Target: a DUF1636 domain-containing protein from Rhodobacterales, possibly a single domain of it: MSPAVVLHLCSTCDPSGFSGARDGLQAALSSAGIDAAVVAQPCMNACAAPVSLALQGAGRATYFFGGIDPEADLADIVATVKCYLASPEGWIEDATACGRLRHCLKGRIPALPRG

Starting antibody Fv, numbered sequentially along each chain: VH: EVQLQESGPSLVKPSQTLSLTCSVTGDSVAFGAWSWIRKFPGNKLEYMGYIRFDGETEYHPSLKSRISITRDTSKNQYYLQLNSVTTEDTATYYCARYSFEYWGQGTSVTVSS VL: DIVLTQSPATLSVTPGDSVSLSCRASQSVDAFVHWYQQKSHESPRLLIKYAAHRLSGIPSRFSGSGSGTDFTLSINSVETEDFGMYFCQQLLSSPLTFGGGTKLEIK

Backbone model:
């Protein structure tokens, strides 16, 4: 079974900090009861706005963020994932609860139309 | 392996500025967030603030008027300045990466006439 | 500020006893609590992240639980090396805050 959301965390932006950041984020999401997987993702435009993070889920929009500190922003990342999962087709209309992530947004793409 | 080491004076007079250096090896201060924490006599821990990879800072509200955290990425160091110290600033000062997995050994600072 | 209240302030035990240390937050912090051990003349050592995730290298006798406002660090069969101070920390809301600590000491 696929997770409800996949978080793509840049693995090349901060190589020495990636493993700790990935494990911490997965632990926090699991502790919050969120069905999510944090996966390594190299080369997501890392040089321009490190660290990069993307959200993706079946039937949901795709979000791209830059300038993320995956440890210091962790609470805001979890809040953003909650908003994403609670929003119709993953399209967040009120990002107030997302905290700093609302200022890190680089782009978003609506969910694919239902076939 | 990430290592952090605090350095600076152990004695500072009231009203002066406390200046501490954290030297980092095994990681780069150009990434992540880097924090200062202090422990008062009586085992009370206080999170003082951090500097983020982009140079932005966040400080404890009670310290905001007196604290400055800066960094020098070429030396792989970051710094604490605390202005107008009083005896209430006597504490052991720790530097730590924001993950809080890696701490310096701490440096004891006494504020006294 | 979110206040973390740790209890008891001091816990006197014999090696081999099992103990639970309490941390209560003044408002919900979800699962955003870390637990630390600090022995005399040492820096804090992170034991548990996000309420329940034990770090690599931490003995399995340590475990954490809780969510919301009530959190517990459990030590199953205390060893002599476990005596010292234990702190909780919340990481949900700025400013980050620590509890007042529980001293674990030999009876």
């Amino acid at each position: 079974m696929s997770p409800a959301v996949v978080l793509h965390l840049c693995s090349t932006c901060d190589p020495s900090g990636f493993s700790g950041a990935r494990d911490g984020l997965q632990a926090a999401l699991s502790s919050a009861g969120i069905d999510a997987a944090v996966v390594a993702q190299p080369c997501m435009n890392a040089c321009a706005a490190p660290v990069s993070l993307a959200l993706q889920g079946a039937g949901r929009a795709t979000y791209f963020f830059g300038g993320i500190d995956p440890e210091a922003d962790l609470a805001d990342i979890v809040a953003t994932v909650k908003c994403y999962l609670a929003s119709p087709e993953g399209w967040i209309e009120d990002a107030t609860a997302c905290g700093r992530l609302r200022h890190c947004l680089k782009g978003r793409i609506p969910a694919l139309p239902r076939g | 392996e990430v290592q952090l080491q605090e350095s600076g004076p152990s004695l500072v007079k009231p009203s002066q500025t406390l200046s501490l250096t954290c030297s980092v090896t095994g990681d780069s201060v150009a990434f992540g967030a880097w924090s200062w924490i202090r422990k008062f006599p009586g085992n009370k821990l206080e999170y003082m603030g951090y500097i983020r990879f982009d140079g932005e800072t966040e400080y404890h509200p009670s310290l905001k008027s007196r604290i400055s955290i800066t960094r020098d990425t070429s030396k792989n160091q970051y710094y604490l300045q605390l202005n107008s110290v009083t005896t209430e600033d006597t504490a052991t000062y720790y530097c730590a990466r924001y993950s809080f997995e890696y701490w310096g050994q701490g440096t004891s600072v006494t504020v006294s006439s | 500020d979110i206040v973390l209240t740790q209890s008891p302030a001091t816990l006197s035990v014999t090696p081999g006893d099992s103990v639970s240390l309490s941390c209560r937050a003044s408002q919900s912090v979800d699962a955003f609590v870390h637990w630390y051990q600090q022995k005399s003349h040492e820096s804090p050592r992170l034991l548990i992240k996000y309420a329940a995730h034990r770090l690599s290298g931490i003995p399995s006798r340590f475990s954490g639980s809780g969510s919301g406002t009530d959190f517990t660090l459990s030590i199953n069969s205390v060893e002599t090396e476990d005596f010292g101070m234990y702190f909780c920390q919340q990481l949900l809301s700025s400013p980050l805050t620590f509890g007042g600590g529980t001293k674990l000491e030999i009876k």

All structures and outcomes here are computed, so experiments could show different effects on binding.

## Variant 1

Light Leu91Tyr is predicted to impair binding severely. Light Leu91, in CDR-L3, only grazes target Ala75, and with tyrosine there the antibody has no reliable placement. Losing so slight a contact hardly explains the result. The larger, rigid ring may instead crowd the neighboring loops or the target. The starting design remains the incumbent.

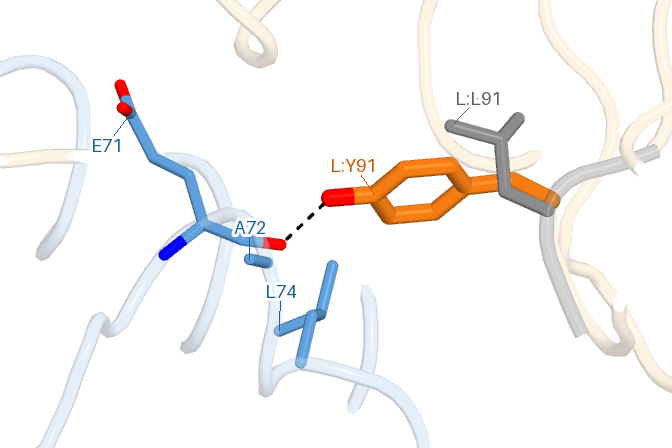
Light Leu91Tyr near target Glu71, Ala72 and Leu74, with the old side chain in gray, the new one in orange and target residues in blue. Only one of the repeated predictions is pictured each time, with dashes for its possible hydrogen bonds; the text follows the consensus of the predictions, so the two can differ.

## Variant 2

With heavy Tyr98Lys + light Phe32Tyr + light Tyr50Phe, the antibody is predicted to bind far worse. In the incumbent, heavy Tyr98 (CDR-H3) rests against target Glu71 and Ala72, and light Phe32 (CDR-L1) covers target Leu74, Ala75 and Val78. Light Tyr50 (CDR-L2) lies across target Gly24, Ala27, Ala28 and Leu74 and has a backbone hydrogen bond with target Ser31.

The variant's docking is uncertain. Even the conservative ring swaps add or remove a hydroxyl at largely nonpolar helical surfaces, but their effects cannot be separated from the lysine's. None of the changes is kept.

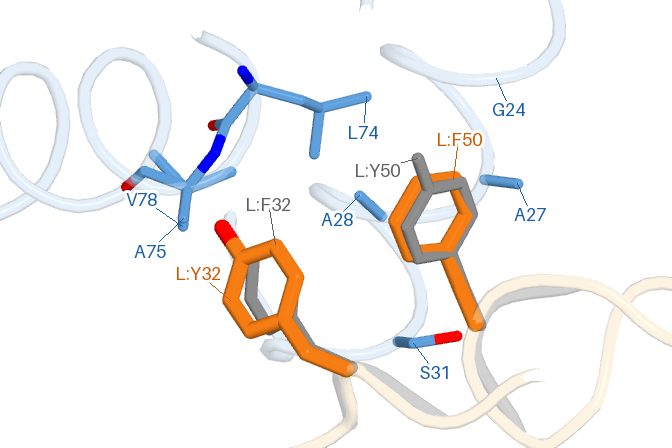
Light Tyr50Phe and Phe32Tyr, overlaid on the incumbent's pose, with target Gly24, Ala27, Ala28, Leu74, Ala75 and Val78.

## Variant 3

Heavy Tyr98Trp + light Tyr50His + light Leu92Ala is predicted to destabilize the complex greatly. Tryptophan puts a larger ring where heavy Tyr98 meets target Glu71 and Ala72, while histidine offers a smaller, more polar one to the patch under light Tyr50. Alanine shortens light Leu92, which just reaches target Ala75. No dependable binding mode emerges, perhaps because the resized side chains fit poorly, and the incumbent stays.

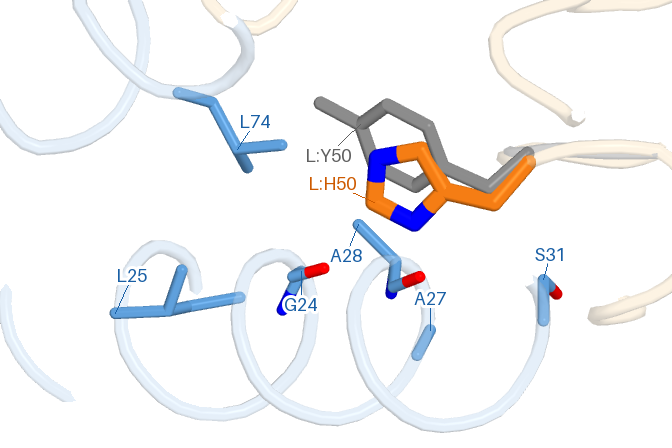
Light Tyr50His, superimposed on the incumbent's pose, beside target Gly24, Ala27, Ala28, Ser31 and Leu74.

## Variant 4

Heavy Gly26Asp is predicted to leave binding essentially unchanged. The CDR-H1 glycine brushes target Ser16, and the aspartate makes no lasting contact. Elsewhere, heavy Phe31 loses its packing with target Cys13, heavy Arg52 with target Asp69, and heavy Phe53 with target Ile68. The position seems peripheral enough to accept a charge without benefiting from it. The change is not adopted.

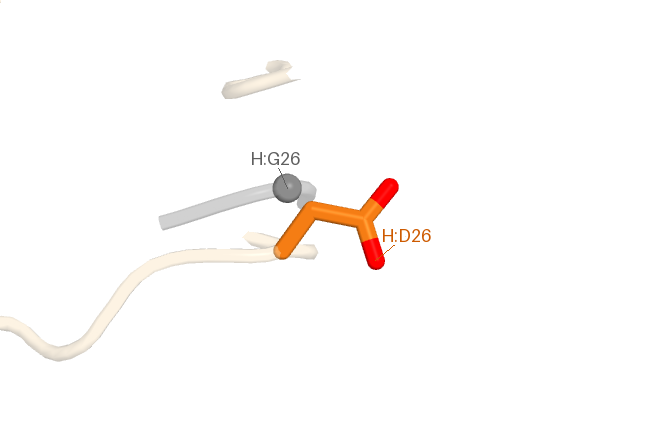
Heavy Gly26Asp, with no target residue near enough to draw.

## Variant 5

The combination heavy Phe31Asn + heavy Phe53Tyr + light Leu91Ile is predicted to impair binding sharply. Both phenylalanines meet target loops in the incumbent: heavy Phe31 (CDR-H1) at Cys13 and Asp14, and heavy Phe53 (CDR-H2) at Pro50, Gly67, Ile68 and Asp69. The variant makes both sites more polar and moves the side-chain branch at light 91 closer to the backbone. Any of these could account for its unresolved pose, and all are dropped.

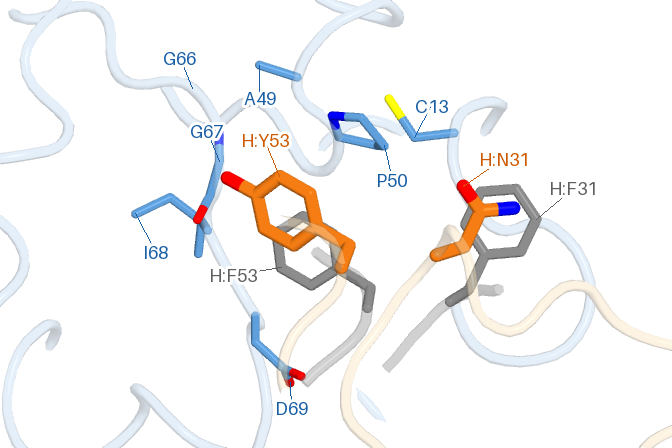
Heavy Phe53Tyr and Phe31Asn with target Cys13, Pro50, Gly67, Ile68 and Asp69.

## Variant 6

Light Ala31Tyr + light His53Val + light Leu91Lys is predicted to bind much worse than the incumbent. Light Ala31 (CDR-L1) originally sits against target Ser31, and light His53 (CDR-L2) against target Ala27. The variant cannot be placed with confidence. Tyrosine may overfill the space beside the helix, valine gives up histidine's capacity for hydrogen bonds, and lysine brings a charge to light 91, already sensitive to change. The incumbent is retained.

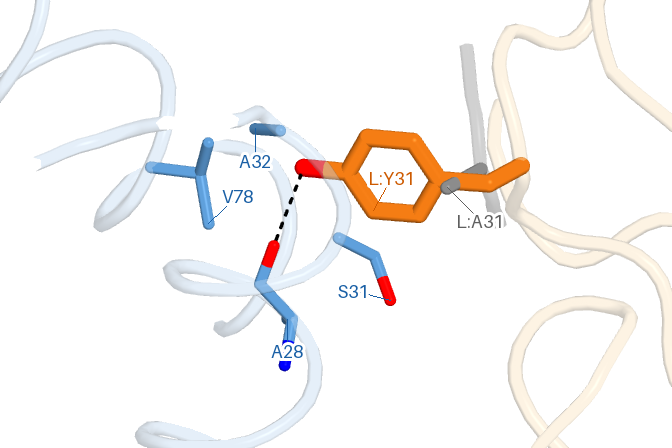
Light Ala31Tyr next to target Ala28, Ser31, Ala32 and Val78.

## Variant 7

For heavy Phe31Thr + heavy Gly32Gln + heavy Tyr98Ser, the prediction is a strongly destabilized complex. Small hydroxyl side chains replace the rings that meet target Cys13 and Asp14 and target Glu71 and Ala72. Glutamine adds bulk at heavy Gly32, which lightly contacts target Asp14 and Asp69. Lost packing or a distorted CDR-H1 could explain why no clear pose remains. These changes are discarded.

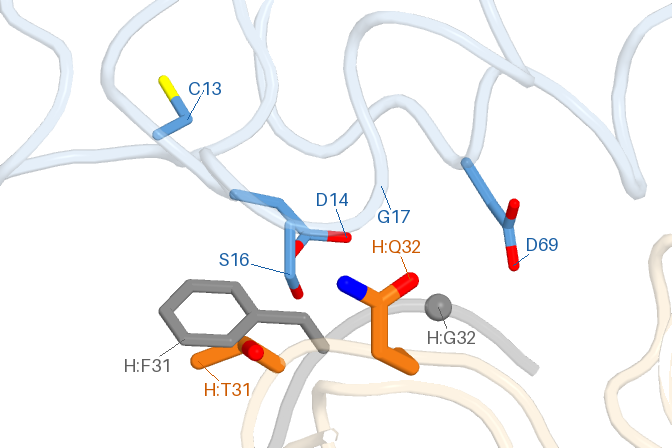
Heavy Phe31Thr and Gly32Gln, placed on the incumbent's pose, near target Cys13, Asp14, Ser16 and Asp69.

## Variant 8

Heavy Phe31Gly + heavy Arg97Gly + light Lys49Ser is predicted to impair binding by a wide margin. Heavy Arg97, in CDR-H3, forms salt bridges with target Asp14 and Glu71 in the incumbent, while the framework residue light Lys49 skims target Gly20 and Gly24. The variant strips positive charge from a paratope facing acidic residues, and its glycines may loosen the heavy-chain loops. Both are plausible reasons for its uncertain docking, and the incumbent stands.

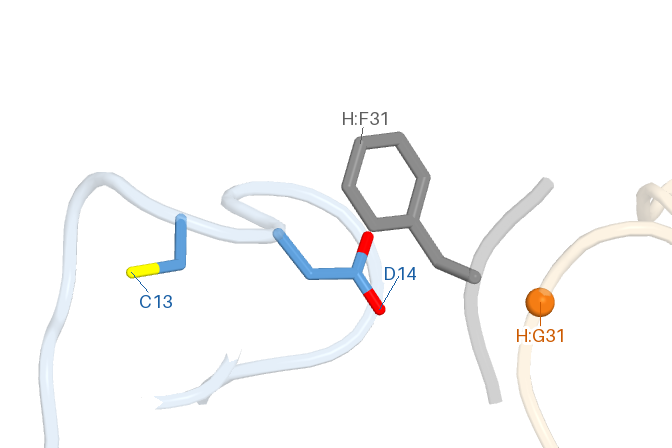
Heavy Phe31Gly beside target Cys13 and Asp14.

## Variant 9

An antibody carrying heavy Phe31His + heavy Arg52Tyr + light Tyr50Ser is predicted to bind far worse. Heavy Arg52 (CDR-H2) lies against target Asp69 and Arg100, so tyrosine removes a like-charge pairing with Arg100 but also a favorable charge near Asp69. Histidine makes the ring at heavy 31 more polar, and serine cannot span the surface that light Tyr50 covers. With no trustworthy pose, the contributions stay unresolved. The variant is set aside.

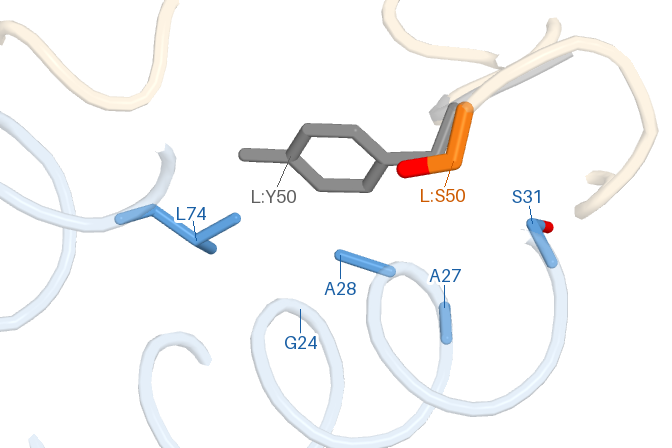
Light Tyr50Ser, overlaid on the incumbent's pose, with target Gly24, Ala27, Ala28, Ser31 and Leu74.

## Variant 10

Heavy Gly26Val + heavy Glu101Arg is predicted to improve binding. Heavy Val26 loses the glycine's faint contact with target Ser16, and heavy 101, in CDR-H3, has no persistent target contact before or after. Heavy Asp27, however, no longer sits close to the like-charged target Asp14.

Relief of that repulsion may help, as may a more positive CDR-H3 facing an acidic surface. Direct contacts do not explain the gain, and neither change can be credited alone. Both pass into the new incumbent.

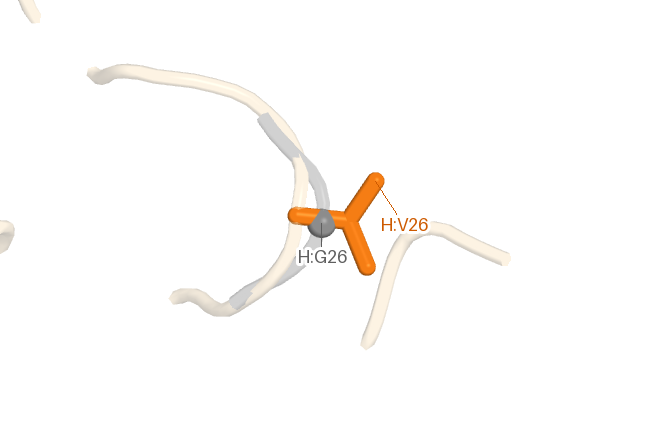
Heavy Gly26Val, with no target residue within drawing range.

## Variant 11

On its own, light Tyr50Glu is predicted to destabilize the complex severely. The tyrosine's broad contact with target Gly24, Ala27, Ala28 and Leu74 gives way to an ill-defined pose. A flat ring suits a helix face made of small, nonpolar residues, whereas a carboxylate would shed water there without finding a countercharge. That likely explains the loss, and it agrees with the earlier combinations that replaced this tyrosine. Light Tyr50 stays.

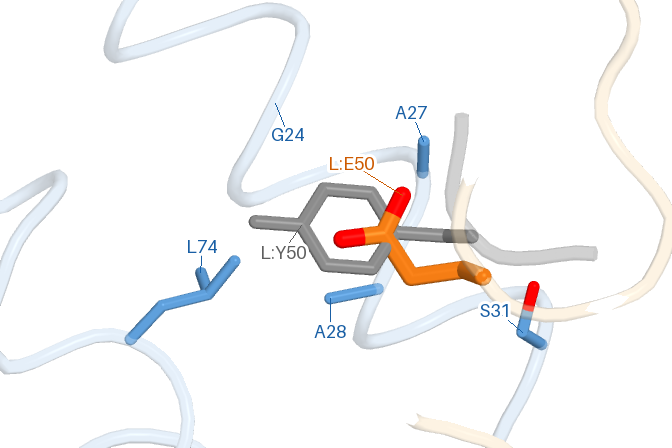
Light Tyr50Glu facing target Gly24, Ala27, Ala28, Ser31 and Leu74.

## Variant 12

Light Asp30Ala + light Phe32Tyr is predicted to impair binding greatly. Alanine cannot keep the salt bridge between light Asp30 (CDR-L1) and target Lys82, and tyrosine brings a hydroxyl to the hydrophobic patch of target Leu74, Ala75 and Val78. The antibody no longer docks convincingly. Light Phe32Tyr also appears in variant 2, which casts suspicion on the hydroxyl without isolating it. The incumbent is unchanged.

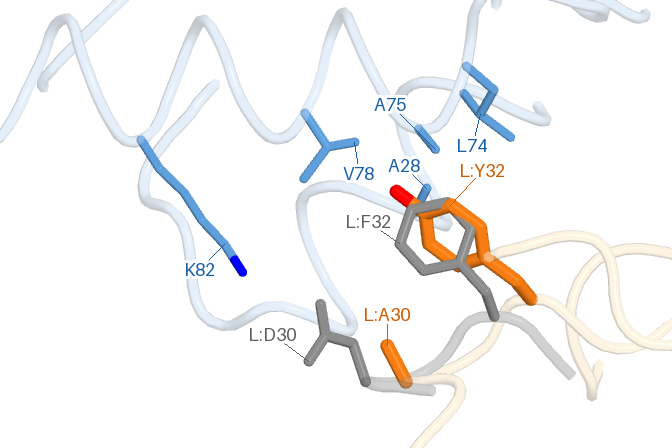
Light Phe32Tyr and Asp30Ala with target Leu74, Ala75, Val78 and Lys82.

## Variant 13

With heavy Phe31Leu + heavy Ala33Ile + heavy Ser99Thr, binding is predicted to be much worse. In the current incumbent, heavy Phe31 leans on target Asp14, heavy Ala33 (CDR-H1) makes a backbone hydrogen bond with target Asp69, and heavy Ser99 (CDR-H3) grazes target Glu71. The variant has no well-supported pose. A backbone bond depends on close approach, which the bulkier isoleucine could obstruct, though leucine or threonine may also contribute. Nothing is carried forward.

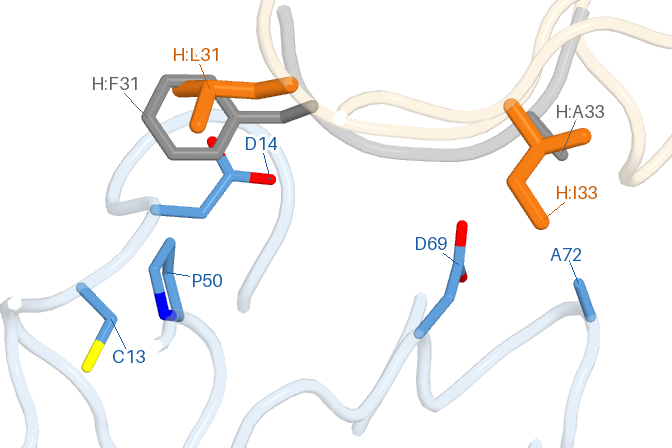
Heavy Ala33Ile and Phe31Leu near target Cys13, Asp14, Pro50, Asp69 and Ala72.

## Variant 14

The single change light Ala31Val is predicted to stabilize the complex. Alanine contacts only target Ser31, while valine keeps that contact and extends to target Ala32. Its extra methyl groups probably fill a small gap against the helix. The much larger tyrosine in variant 6 may exceed that space, although other changes accompany it. Light Val31 joins the incumbent.

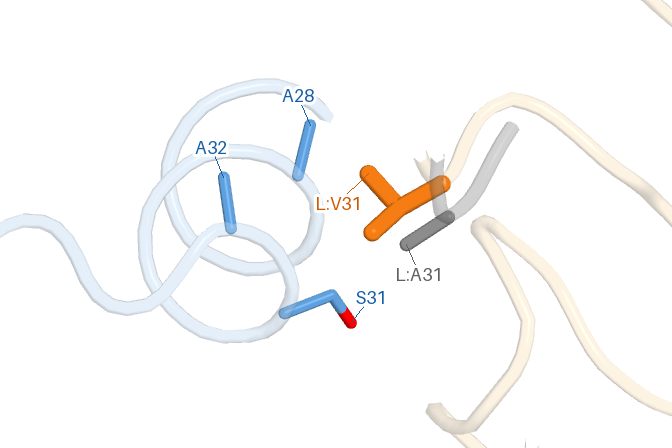
Light Ala31Val against target Ala28, Ser31 and Ala32.

## Variant 15

Heavy Phe31Trp + heavy Arg97Thr + light Tyr50Trp is predicted to destabilize the complex drastically. Tryptophans enlarge both heavy Phe31, now touching target Cys13, Asp14 and Pro50, and light Tyr50 on the helix face. Threonine cannot replace the salt bridges from heavy Arg97 to target Asp14 and Glu71. As in variant 8, losing that arginine coincides with an unreliable pose, but the larger rings could also be responsible. The incumbent is kept.

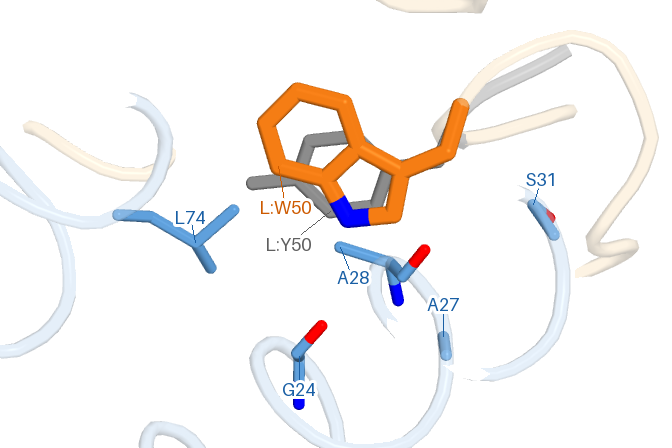
Light Tyr50Trp, superimposed on the incumbent's pose, beside target Gly24, Ala27, Ala28, Ser31 and Leu74.

## Variant 16

Heavy Phe31Arg + heavy Glu58Asp + light Leu55Glu is predicted to bind better than the incumbent. Heavy Arg31 gives up the phenylalanine's contact with target Pro50, still lies against target Asp14, and hydrogen-bonds to the backbone of target Cys13. A long, positive hydrogen-bond donor plausibly suits this acidic loop. A ring is evidently not required here, and the earlier losses involving heavy 31 all include other changes.

Heavy 58 (CDR-H2) makes no steady target contact in either form. Light 55 (CDR-L2) goes from no regular contact to placing a negative charge near target Asp23, normally a cost. Meanwhile, heavy Arg101 gains a salt bridge with that aspartate, and light His53 gains packing with target Ser30 and Ser31. The benefit belongs to the set, and all three changes are kept.

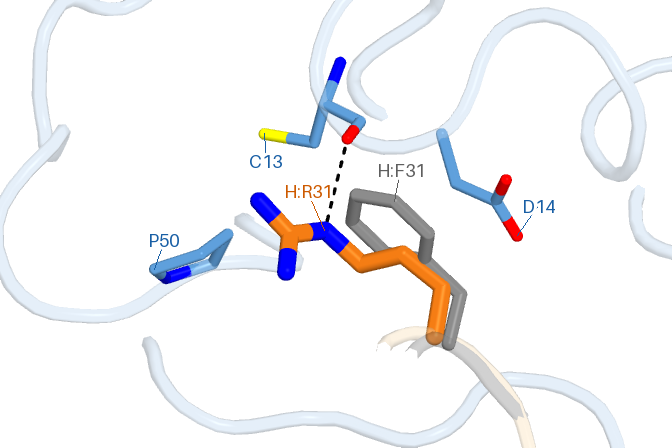
Heavy Phe31Arg with target Cys13, Asp14 and Pro50.

## The resulting design

Variant 16 is the best design overall, with a confidently modelled interface, and is predicted to bind far better than the start. It carries heavy Gly26Val + Phe31Arg + Glu58Asp + Glu101Arg and light Ala31Val + Leu55Glu.

Final sequence: VH: EVQLQESGPSLVKPSQTLSLTCSVTVDSVARGAWSWIRKFPGNKLEYMGYIRFDGETDYHPSLKSRISITRDTSKNQYYLQLNSVTTEDTATYYCARYSFRYWGQGTSVTVSS VL: DIVLTQSPATLSVTPGDSVSLSCRASQSVDVFVHWYQQKSHESPRLLIKYAAHRESGIPSRFSGSGSGTDFTLSINSVETEDFGMYFCQQLLSSPLTFGGGTKLEIK

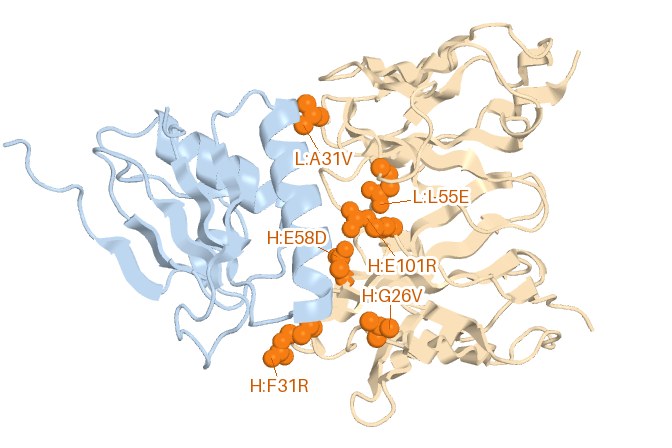
The final complex, with the target in pale blue, the antibody in pale orange and side chains that differ from the start as orange spheres.

## What the predictions favor

On the target's helices, the predictions favor closely fitted, mostly nonpolar side chains: light Tyr50 over Gly24, Ala27, Ala28 and Leu74, light Phe32 over Leu74, Ala75 and Val78, and a compact light Val31 at Ser31 and Ala32. Light His53 adds hydrogen bonds to target Ser31 and the Ala27 backbone.

At the target's acidic residues, they favor positive partners: heavy Arg97 for Asp14 and Glu71, heavy Arg31 beside Asp14, and heavy Arg101 and light Lys49 for Asp23. Light Asp30 answers target Lys82. The design also retains the heavy Phe53 ring along target Gly67 to Asp69, heavy Tyr98 against target Glu71 and Ala72, and a small heavy Ala33 with its backbone bond to target Asp69.

The clearest things to avoid, each tested alone, are glutamate at light 50 and tyrosine at light 91. Removing heavy Arg97, replacing heavy Tyr98 or adding a hydroxyl to light Phe32 also looks unfavorable, though that evidence comes only from combined changes.